# An antibody against a bacterial DUF7660 protein

The target is a bacterial DUF7660 domain-containing protein, possibly just one domain of it. The site is mostly helical, with aromatic side chains among acidic and polar ones.

Target sequence: MEDIHSRSEFVRFLENFRAEFQSSDFENTTLENFLEAMQFWIEDMDGYYQNMGKPECLGEETLTWQMLVDILEAARIYE

Starting antibody Fv: VH: EVKLDETGGGLVQPGRPMKLSCVASGFKFGLHWINWVRQSPEKGLEWVAQIFEFRGRIETYYSDSVKGRFTISRDDSKSSVYLQMNNLRVEDMGIYYCTGDTFRIAYWGQGTSVTVSS VL: DVVMTQTPLSLPVSLGDQASISCRSSQSIVYSNGNTNLRWYLQKPGQSPKVLIYKVSNRASGVPDRFSGSGSGTDFTLKISRVEAEDLGVYFCSQIFQGTVTFGGGTKLEIK

Co-folded model of the target and the binder:
């Protein structure tokens, strides 16, 4: 799985993400539950990055395209 | 309903192998640290091994007491995590729990008993 | 490795008493964002542990408000404001930090 580095890569990611919305891999299917899961992941994500040895993703207010993908992927299932 | 169901325990002689299984239902493994934790009267709760996946990369971790003897693995198509235990010792006996953890939640199975006796 | 030291090992109480249990880590377990993955569990006889408190001070779903957690850095406390019969059992603290998990030795809460 390749990292996403550009706007166009992210738009294609979103096309696939939307196409899979009804799949069994989505546990958070209401807007409210999805946003709640996003919130919880964003609160916790530095710990995941720190555990993986990715300090470049920690603590700053900079959001990369790949971090936005991680947030959306986590929001499918995070609780 | 979330459920973790451990199987594979029983009686084993020192030096022999045993494999434990944990089947999850009601949640997906994604973003969970899946742990094996054992409990004995002598040592209380003792973490054994962990498996975690993020961005397609699988990480495994072991307590020092089991490194080189135990292997944790997973099969997402079967919603299962395994603990292969080689060269078992009397000190390894106890109830083995499978757990699924995030920063916010902790799911525990009911445990499977491992008895190591000659 | 992080060592979790839990005191007391046994805590005899009367129903209605306040109870306090301490957990100390051998080193800081604070993540870069300030979060601390410090948990408290209750284990009743014949059962698996059940989570009471996560992230130091957050009550898990369904846990009564007589349970409260506090602490920072290396020193953490679980308090029960008025002990009820259903609260009896063994309490454990635990931590998850940088790919490791460790547990305190347990505190048995029992009737005097």
């Amino acid at each position: 799985m390749e990292d996403i580095h550009s706007r166009s890569e992210f738009v294609r990611f979103l096309e696939n993400f939307r196409a899979e919305f009804q799949s069994s891999d989505f546990e958070n299917t209401t807007l409210e539950n999805f946003l709640e899961a996003m919130q919880f992941w964003i609160e916790d994500m530095d710990g995941y990055y720190q555990n993986m040895g990715k300090p470049e993703c920690l603590g700053e207010e900079t959001l990369t395209w790949q971090m936005l993908v991680d947030i959306l992927e986590a929001a499918r299932i995070y609780e | 309903e979330v459920k973790l169901d451990e199987t594979g325990g029983g009686l084993v002689q020192p030096g022999r192998p045993m494999k434990l299984s944990c089947v999850a239902s009601g949640f997906k493994f994604g973003l969970h640290w899946i742990n094996w934790v054992r409990q004995s009267p002598e040592k209380g709760l003792e973490w054994v091994a962990q498996i975690f996946e993020f961005r397609g990369r699988i990480e495994t971790y072991y307590s020092d007491s089991v490194k080189g003897r135990f292997t944790i693995s997973r099969d997402d198509s079967k919603s299962s995590v395994y603990l292969q235990m080689n060269n078992l010792r009397v000190e390894d006996m106890g109830i083995y729990y499978c757990t699924g953890d995030t920063f916010r939640i902790a799911y525990w199975g009911q445990g499977t008993s491992v008895t190591v006796s000659s | 490795d992080v060592v979790m030291t839990q005191t007391p090992l046994s805590l005899p109480v009367s129903l209605g008493d306040q109870a306090s249990i301490s957990c100390r880590s051998s080193q800081s377990i604070v993540y870069s964002n300030g979060n601390t993955n410090l948990r408290w569990y209750l284990q009743k006889p014949g059962q698996s542990p059940k989570v009471l408190i996560y992230k130091v001070s957050n009550r898990a779903s369904g846990v009564p408000d007589r349970f409260s957690g506090s602490g920072s850095g290396t020193d953490f406390t679980l308090k029960i404001s008025r002990v009820e019969a259903e609260d009896l059992g063994v309490y454990f603290c635990s931590q998850i930090f940088q790919g490791t998990v460790t547990f305190g030795g347990g505190t048995k809460l029992e009737i005097k």

All structures and outcomes here come from computer prediction, with nothing measured. Numbering runs sequentially along each chain. Antibody residues are marked heavy or light, and unmarked residues belong to the target. Each design is built on and compared with the parent, the best design so far.

## The heavy-chain loops CDR-H2 and CDR-H3

Design 1 changes heavy F to Q at position 54, heavy G to R at 56 and light N to T at 33. Heavy F54 packs against W41, Y49, M52 and D70, heavy G56 has no steady partner, and light N33 hydrogen-bonds to the E43 backbone. Does this damage the interface?

Result: Yes, predicted binding suffers badly. No reliable pose emerges, though removing a ring from hydrophobic surroundings is a plausible cause.

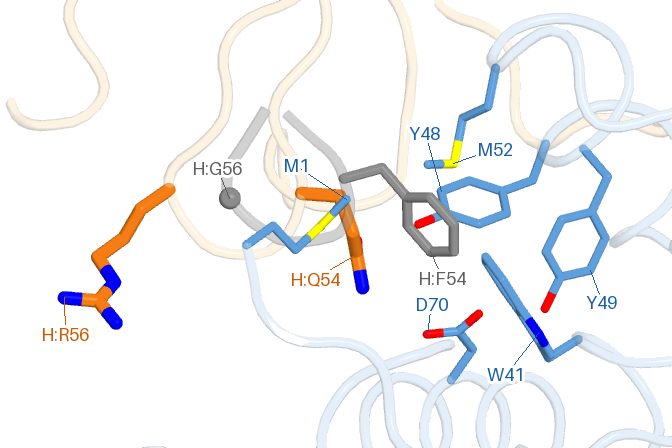
Heavy F to Q at 54 and G to R at 56 near W41, Y49 and M52, with old side chains gray, new ones orange and target residues blue. Each close-up shows one of several predicted models, with close polar atoms joined by dashes; the text follows the consensus of the predictions, so the two can differ.

Design 2 changes heavy R to G at 55, heavy Y to T at 107 and light N to K at 35. The old residues make, respectively, a salt bridge with D70, a hydrogen bond to E79 and another to the E43 backbone. How would the interaction change?

Result: It is predicted to weaken. Light K35 pairs with E36, but those original bonds vanish and the antibody shifts, probably for want of its anchors.

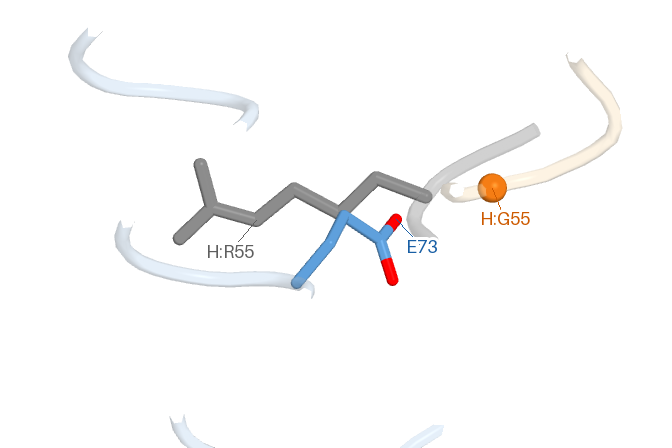
Heavy R to G at 55 near E73, with the two binders superimposed.

Design 3 changes heavy G to S at 30, heavy F to R at 103 and light N to H at 35. Heavy G30 grazes I77, heavy F103 rests on D44, G47 and Y48, and light N35 bonds to the E43 backbone. Does it bind less well than the parent?

Result: Yes, far less well in the prediction, with no trustworthy pose. A charge may be unwelcome against G47 and Y48.

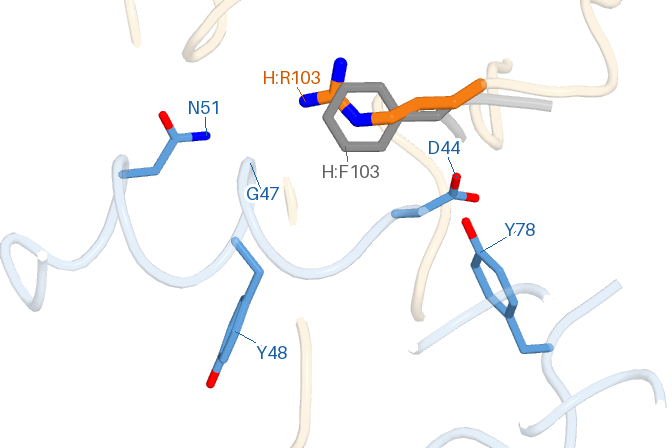
Heavy F to R at 103 beside D44, G47 and Y48.

Design 4 changes heavy F to Y at 27, heavy F to L at 103 and light Q to T at 98. Heavy F27 brushes E27 and E79, heavy F103 covers G47 and Y48, and the light Q98 backbone bonds to N51. Is binding improved or worsened?

Result: Predicted binding worsens. Heavy L103 packs only on D44, and both light 98 and light Y31 lose their bonds to N51. Either loss could matter.

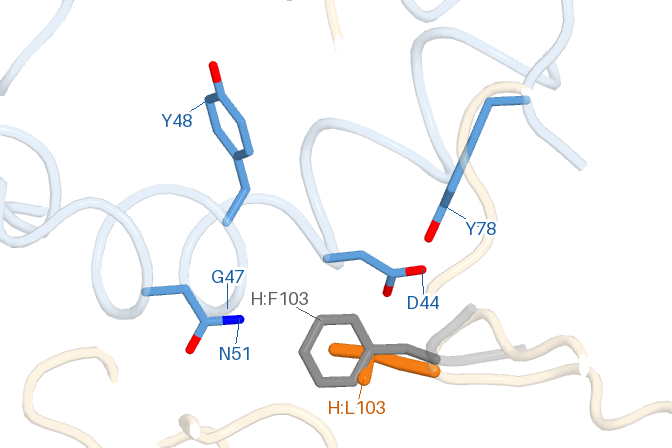
Heavy F to L at 103 near D44, G47 and Y48.

Design 5 changes heavy R to P at 55, heavy F to M at 103 and light F to L at 97. Heavy R55 pairs with D70, heavy F103 lies on D44, G47 and Y48, and light F97 skims Q50 and N51. Is the interface harmed?

Result: Yes, binding is expected to suffer. Heavy M103 keeps D44 and G47, and light L97 meets Q50. Proline cannot replace the D70 salt bridge, a likely cost, and contacts with E79 also go.

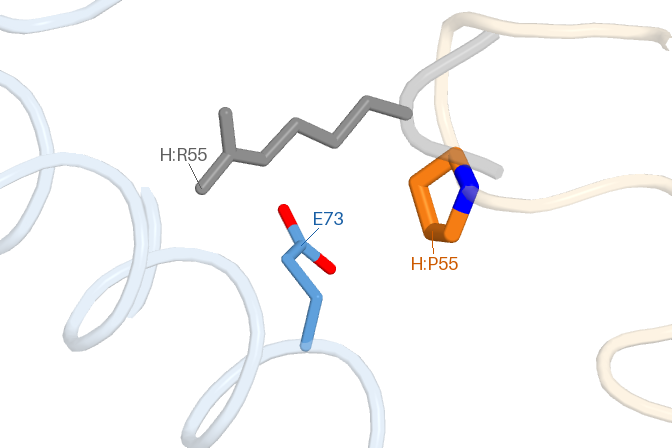
Heavy R to P at 55 near E73, with the two binders superimposed.

## CDR-L1 and the target's C-terminus

Design 6 changes heavy R to K at 104, heavy Y to E at 107 and light Y to W at 31. Heavy R104 packs on F40, heavy Y107 bonds to E79, and light Y31 lies over G47 and Q50 while bonding to N51. What happens to the interaction?

Result: It weakens in the model. Light W31 still packs but loses N51, heavy K104 hardly reaches F40, and heavy E107 finds no partner. The missing tyrosine hydroxyls may explain part of this.

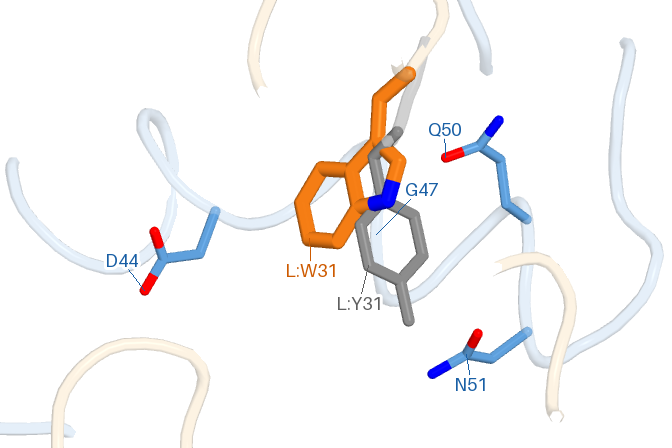
Light Y to W at 31 beside G47, Q50 and N51.

Design 7 changes heavy R to V at 104, heavy Y to Q at 107 and light N to Y at 33. The old residues touch F40, E79, and E43 and D46, respectively. Is this a poorer binder than the parent?

Result: Yes, it is predicted to be much poorer. Without a dependable pose, contacts cannot explain why, although heavy 104 gives up a positive charge facing an acidic surface.

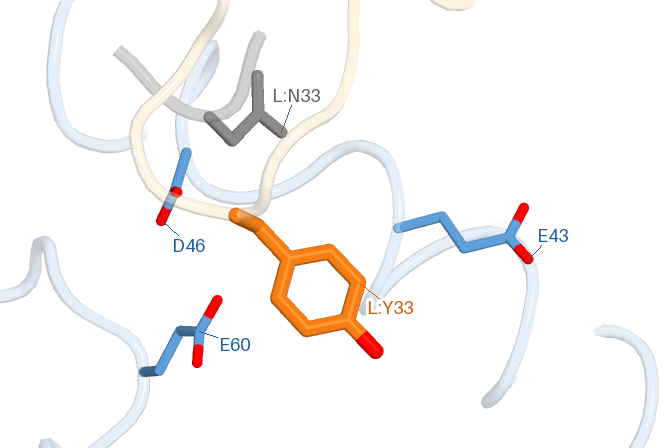
Light N to Y at 33 near E43 and D46.

Design 8 changes heavy L to Y at 31, heavy Y to G at 107 and light S to E at 32. Heavy L31 nestles among W41, A74, I77 and Y78, heavy Y107 bonds to E79, and light S32 bonds to Q50. Does binding gain or lose?

Result: Computed binding falls steeply, and no pose is convincing. Tyrosine may crowd the leucine's pocket, and glutamate may be repelled by nearby D46.

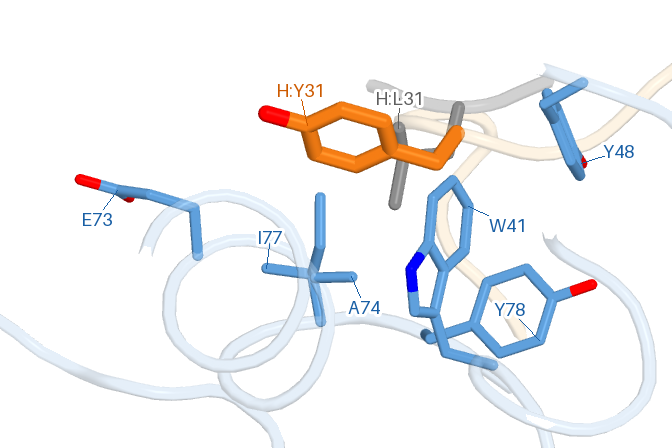
Heavy L to Y at 31 among W41, A74, I77 and Y78.

## The surface around Y48

Design 9 changes heavy F to M at 103, heavy I to T at 105 and light I to F at 96. Heavy F103 packs on D44, G47 and Y48, heavy I105 touches E79, and light I96 has no steady contact. Does the interface suffer?

Result: No, predicted binding benefits, and this becomes the parent. Heavy T105 lets go of E79, but heavy M103 keeps phenylalanine's partners, light F96 reaches N51, and heavy R104 gains a salt bridge with D44. A closer fit along this helix seems likely. Methionine also appeared in design 5, so it cannot take the credit alone.

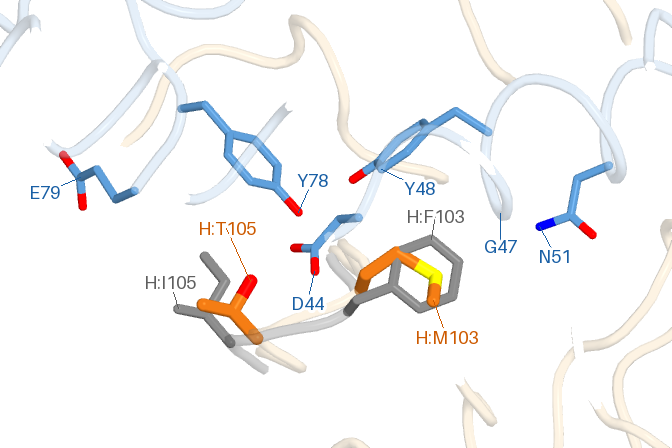
Heavy F to M at 103 and I to T at 105, with D44, G47, Y48 and E79.

Design 10 changes heavy T to I at 102, heavy M to E at 103 and light F to Y at 96. Heavy T102 touches Y78, heavy M103 covers D44, G47 and Y48, and light F96 meets N51. How would binding respond?

Result: It is predicted to weaken sharply, leaving no credible pose. Glutamate beside D44 suggests repulsion, and both charged residues tried at heavy 103 accompany large losses.

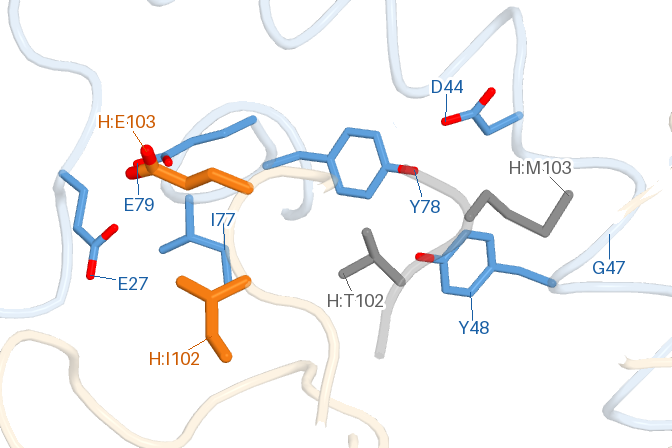
Heavy M to E at 103 and T to I at 102, overlaid on the parent's pose near D44, Y48 and Y78.

Design 11 changes heavy L to R at 31, heavy F to R at 52 and heavy R to L at 104. Heavy L31 fills its pocket, heavy F52 packs on Y48 and M52, and heavy R104 now pairs with E43 and D44. Does it bind less well?

Result: Yes, far less well by prediction, and its placement is uncertain. The mutations put charge on hydrophobic surface and remove it from acidic surface, probably a double mismatch.

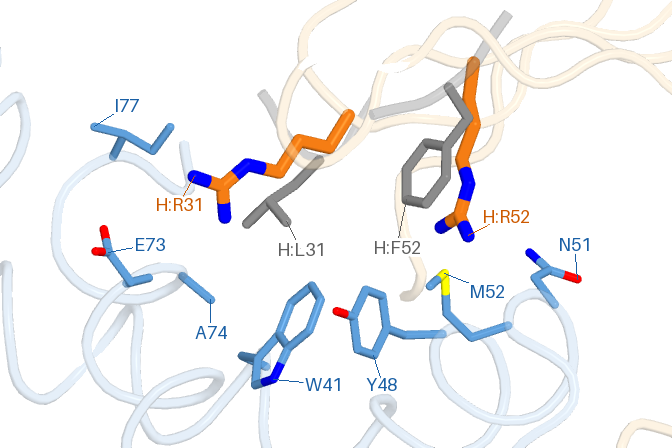
Heavy L to R at 31 and F to R at 52 near W41, Y48 and M52.

## The polar edge and neighboring loops

Design 12 changes light Y to H at 31, light N to V at 35 and light F to L at 97. Light Y31 bonds to N51, light N35 bonds to the E43 backbone, and light F97 grazes N51. Better or worse?

Result: Predicted binding is much worse. Light H31 retains only Q50, light V35 loses contact, and light L97 still just grazes N51. Losing hydrogen bonds at both ends of this edge likely loosens it.

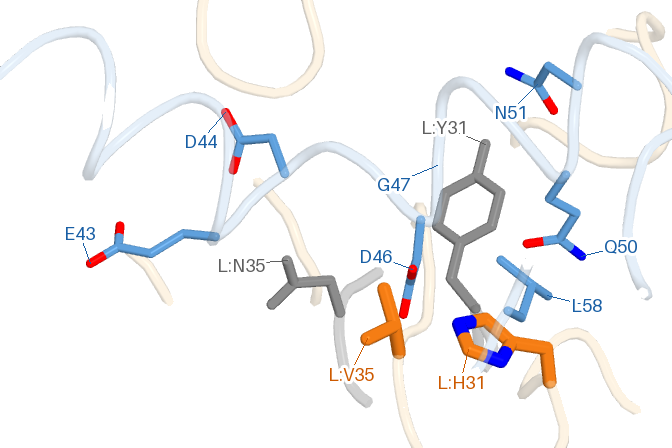
Light Y to H at 31 and N to V at 35, with E43, Q50 and N51.

Design 13 changes light Y to F at 31, light K to R at 55 and light F to I at 96. Light Y31 and light F96 both engage N51, while light K55 pairs with D44. Is the interface damaged?

Result: Yes, binding likely suffers in the model. Light R55 adds a salt bridge with E43, but light F31 lacks the hydroxyl for N51 and light I96 scarcely reaches it. The looser hold on N51 may outweigh the gain.

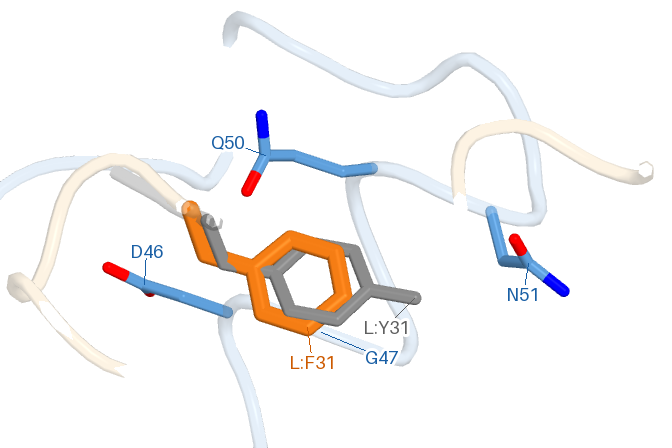
Light Y to F at 31 beside G47, Q50 and N51.

Design 14 changes heavy F to R at 52, heavy F to Y at 54 and heavy T to K at 102. The two rings pack on W41, Y48, Y49 and M52 between them, and heavy T102 touches Y78. How does the interaction change?

Result: It is expected to weaken greatly. The antibody shifts, with heavy R52 bonding to Y48, heavy Y54 to D70, and heavy K102 pairing with E27 and E79. These polar links apparently cannot repay the lost hydrophobic packing.

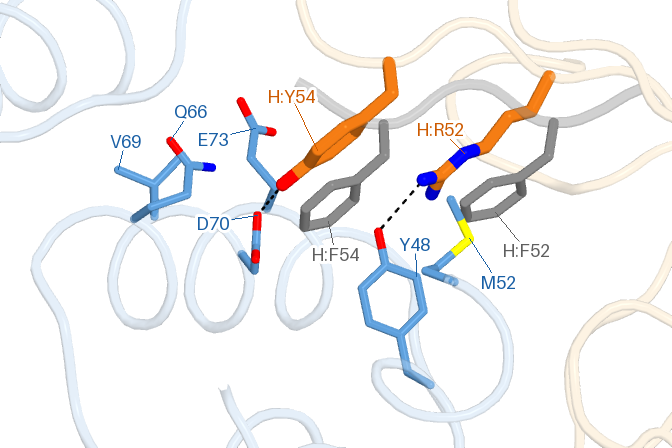
Heavy F to Y at 54 and F to R at 52 near Y48, M52 and D70, with the two binders superimposed.

Design 15 changes heavy E to K at 53, light N to D at 37 and light T to Q at 100. None of the old residues steadily touches the target. Does it bind less well than the parent?

Result: No, it is predicted to bind better and becomes the parent. The new residues make no steady contact either. Heavy L31 gains packing on Y48 while heavy W33 loses N51, which hardly explains the improvement. Loop shape or longer-range electrostatics might contribute.

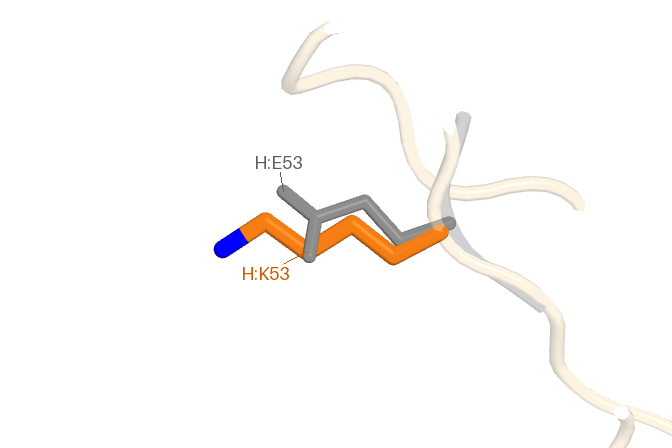
Heavy E to K at 53, with no target residue close enough to draw.

## The W41 pocket and its surroundings

Design 16 changes heavy L to M at 31, heavy R to S at 57 and heavy M to P at 103. Heavy L31 contacts W41, Y48, A74, I77 and Y78, heavy R57 sits near the like-charged K54, and heavy M103 covers D44, G47 and Y48. Does this help or hurt?

Result: It hurts predicted binding. Heavy S57 removes the like-charge pairing, but heavy M31 misses A74 and heavy P103 misses G47, suggesting a less complete fit.

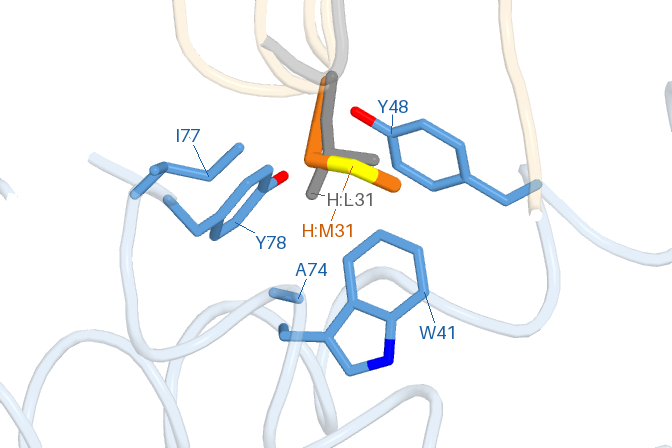
Heavy L to M at 31 among W41, Y48, A74, I77 and Y78.

Design 17 changes heavy L to F at 31, light Y to D at 31 and light F to L at 96. Heavy L31 occupies the W41 pocket, and both light-chain rings contact N51. Does the interface suffer?

Result: Yes, severely in the prediction. Heavy F31 keeps the pocket contacts and adds E73, so a ring can fit there. The likelier trouble is that light D31 and light L96 barely reach the target, and neighboring bonds to E43 and N51 disappear.

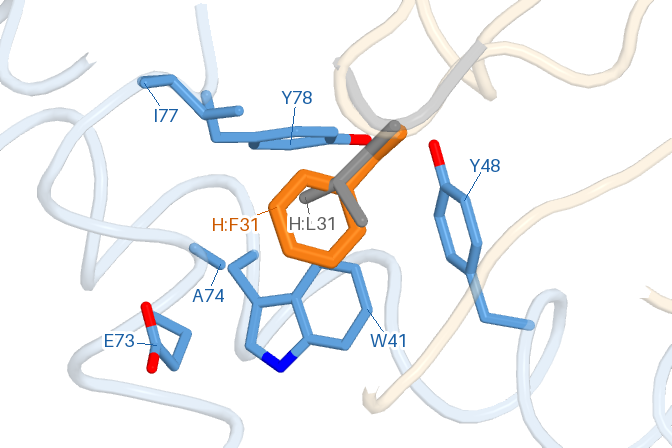
Heavy L to F at 31 among W41, E73, A74 and I77.

Design 18 changes heavy R to M at 55, heavy R to Y at 57 and heavy M to Y at 103. Heavy R55 pairs with D3 and D70, heavy R57 lies near K54, and heavy M103 rests on D44, G47 and Y48. What does this do to the interaction?

Result: Computed binding weakens. Heavy Y57 bonds to the M52 backbone, and heavy Y103 to the G47 backbone and N51. However, heavy M55 forms no salt bridges and heavy F54 slips off Y49 and M52, which probably costs more.

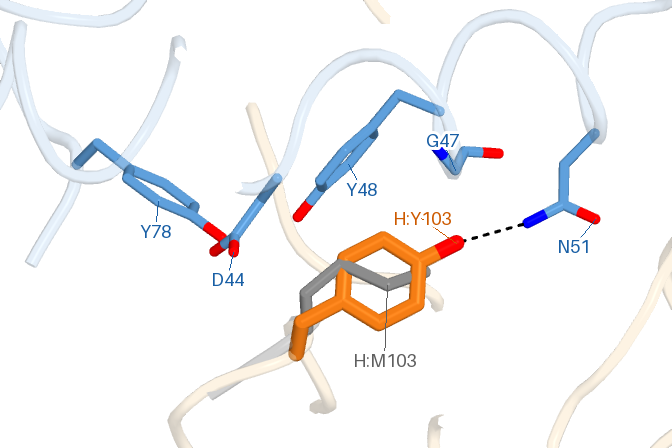
Heavy M to Y at 103 beside G47, Y48 and N51.

## The whole interface

The best overall is design 15, carrying heavy K53, M103 and T105 with light D37, F96 and Q100. It is predicted to bind far better than the start, with moderate confidence in the modelled interface.

Final sequence: VH: EVKLDETGGGLVQPGRPMKLSCVASGFKFGLHWINWVRQSPEKGLEWVAQIFKFRGRIETYYSDSVKGRFTISRDDSKSSVYLQMNNLRVEDMGIYYCTGDTMRTAYWGQGTSVTVSS VL: DVVMTQTPLSLPVSLGDQASISCRSSQSIVYSNGNTDLRWYLQKPGQSPKVLIYKVSNRASGVPDRFSGSGSGTDFTLKISRVEAEDLGVYFCSQFFQGQVTFGGGTKLEIK

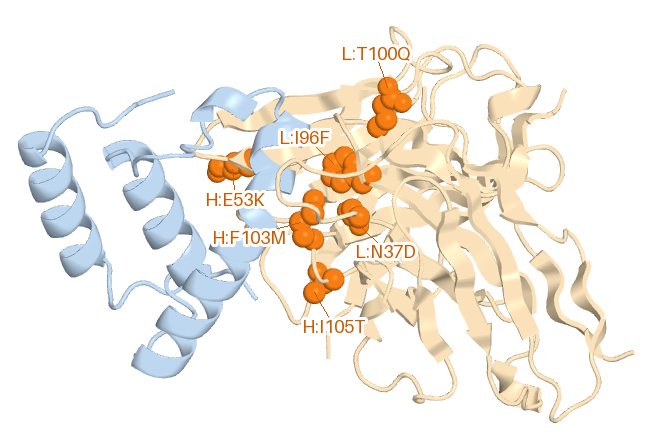
The final complex, with the target pale blue, the binder pale orange and side chains that differ from the start as orange spheres.

Because mutations came in groups, preferences at single positions remain inferences. The predictions favor a hydrophobic center: leucine at heavy 31 in the W41 pocket, phenylalanines at heavy 52 and 54 around M52, and an uncharged side chain such as methionine at heavy 103 over G47 and Y48.

Around that center, they favor positive charges facing acids, with heavy R55 at D3 and D70, heavy R104 at E43 and D44, and light K55 at D44. Along the polar edge, they favor light Y31 and light F96 against N51, and light asparagines at 33 and 35 bonding to the E43 backbone.

They disfavor charges in the hydrophobic center, losing the hydroxyl of light Y31, and trading established packing or salt bridges for new polar contacts elsewhere.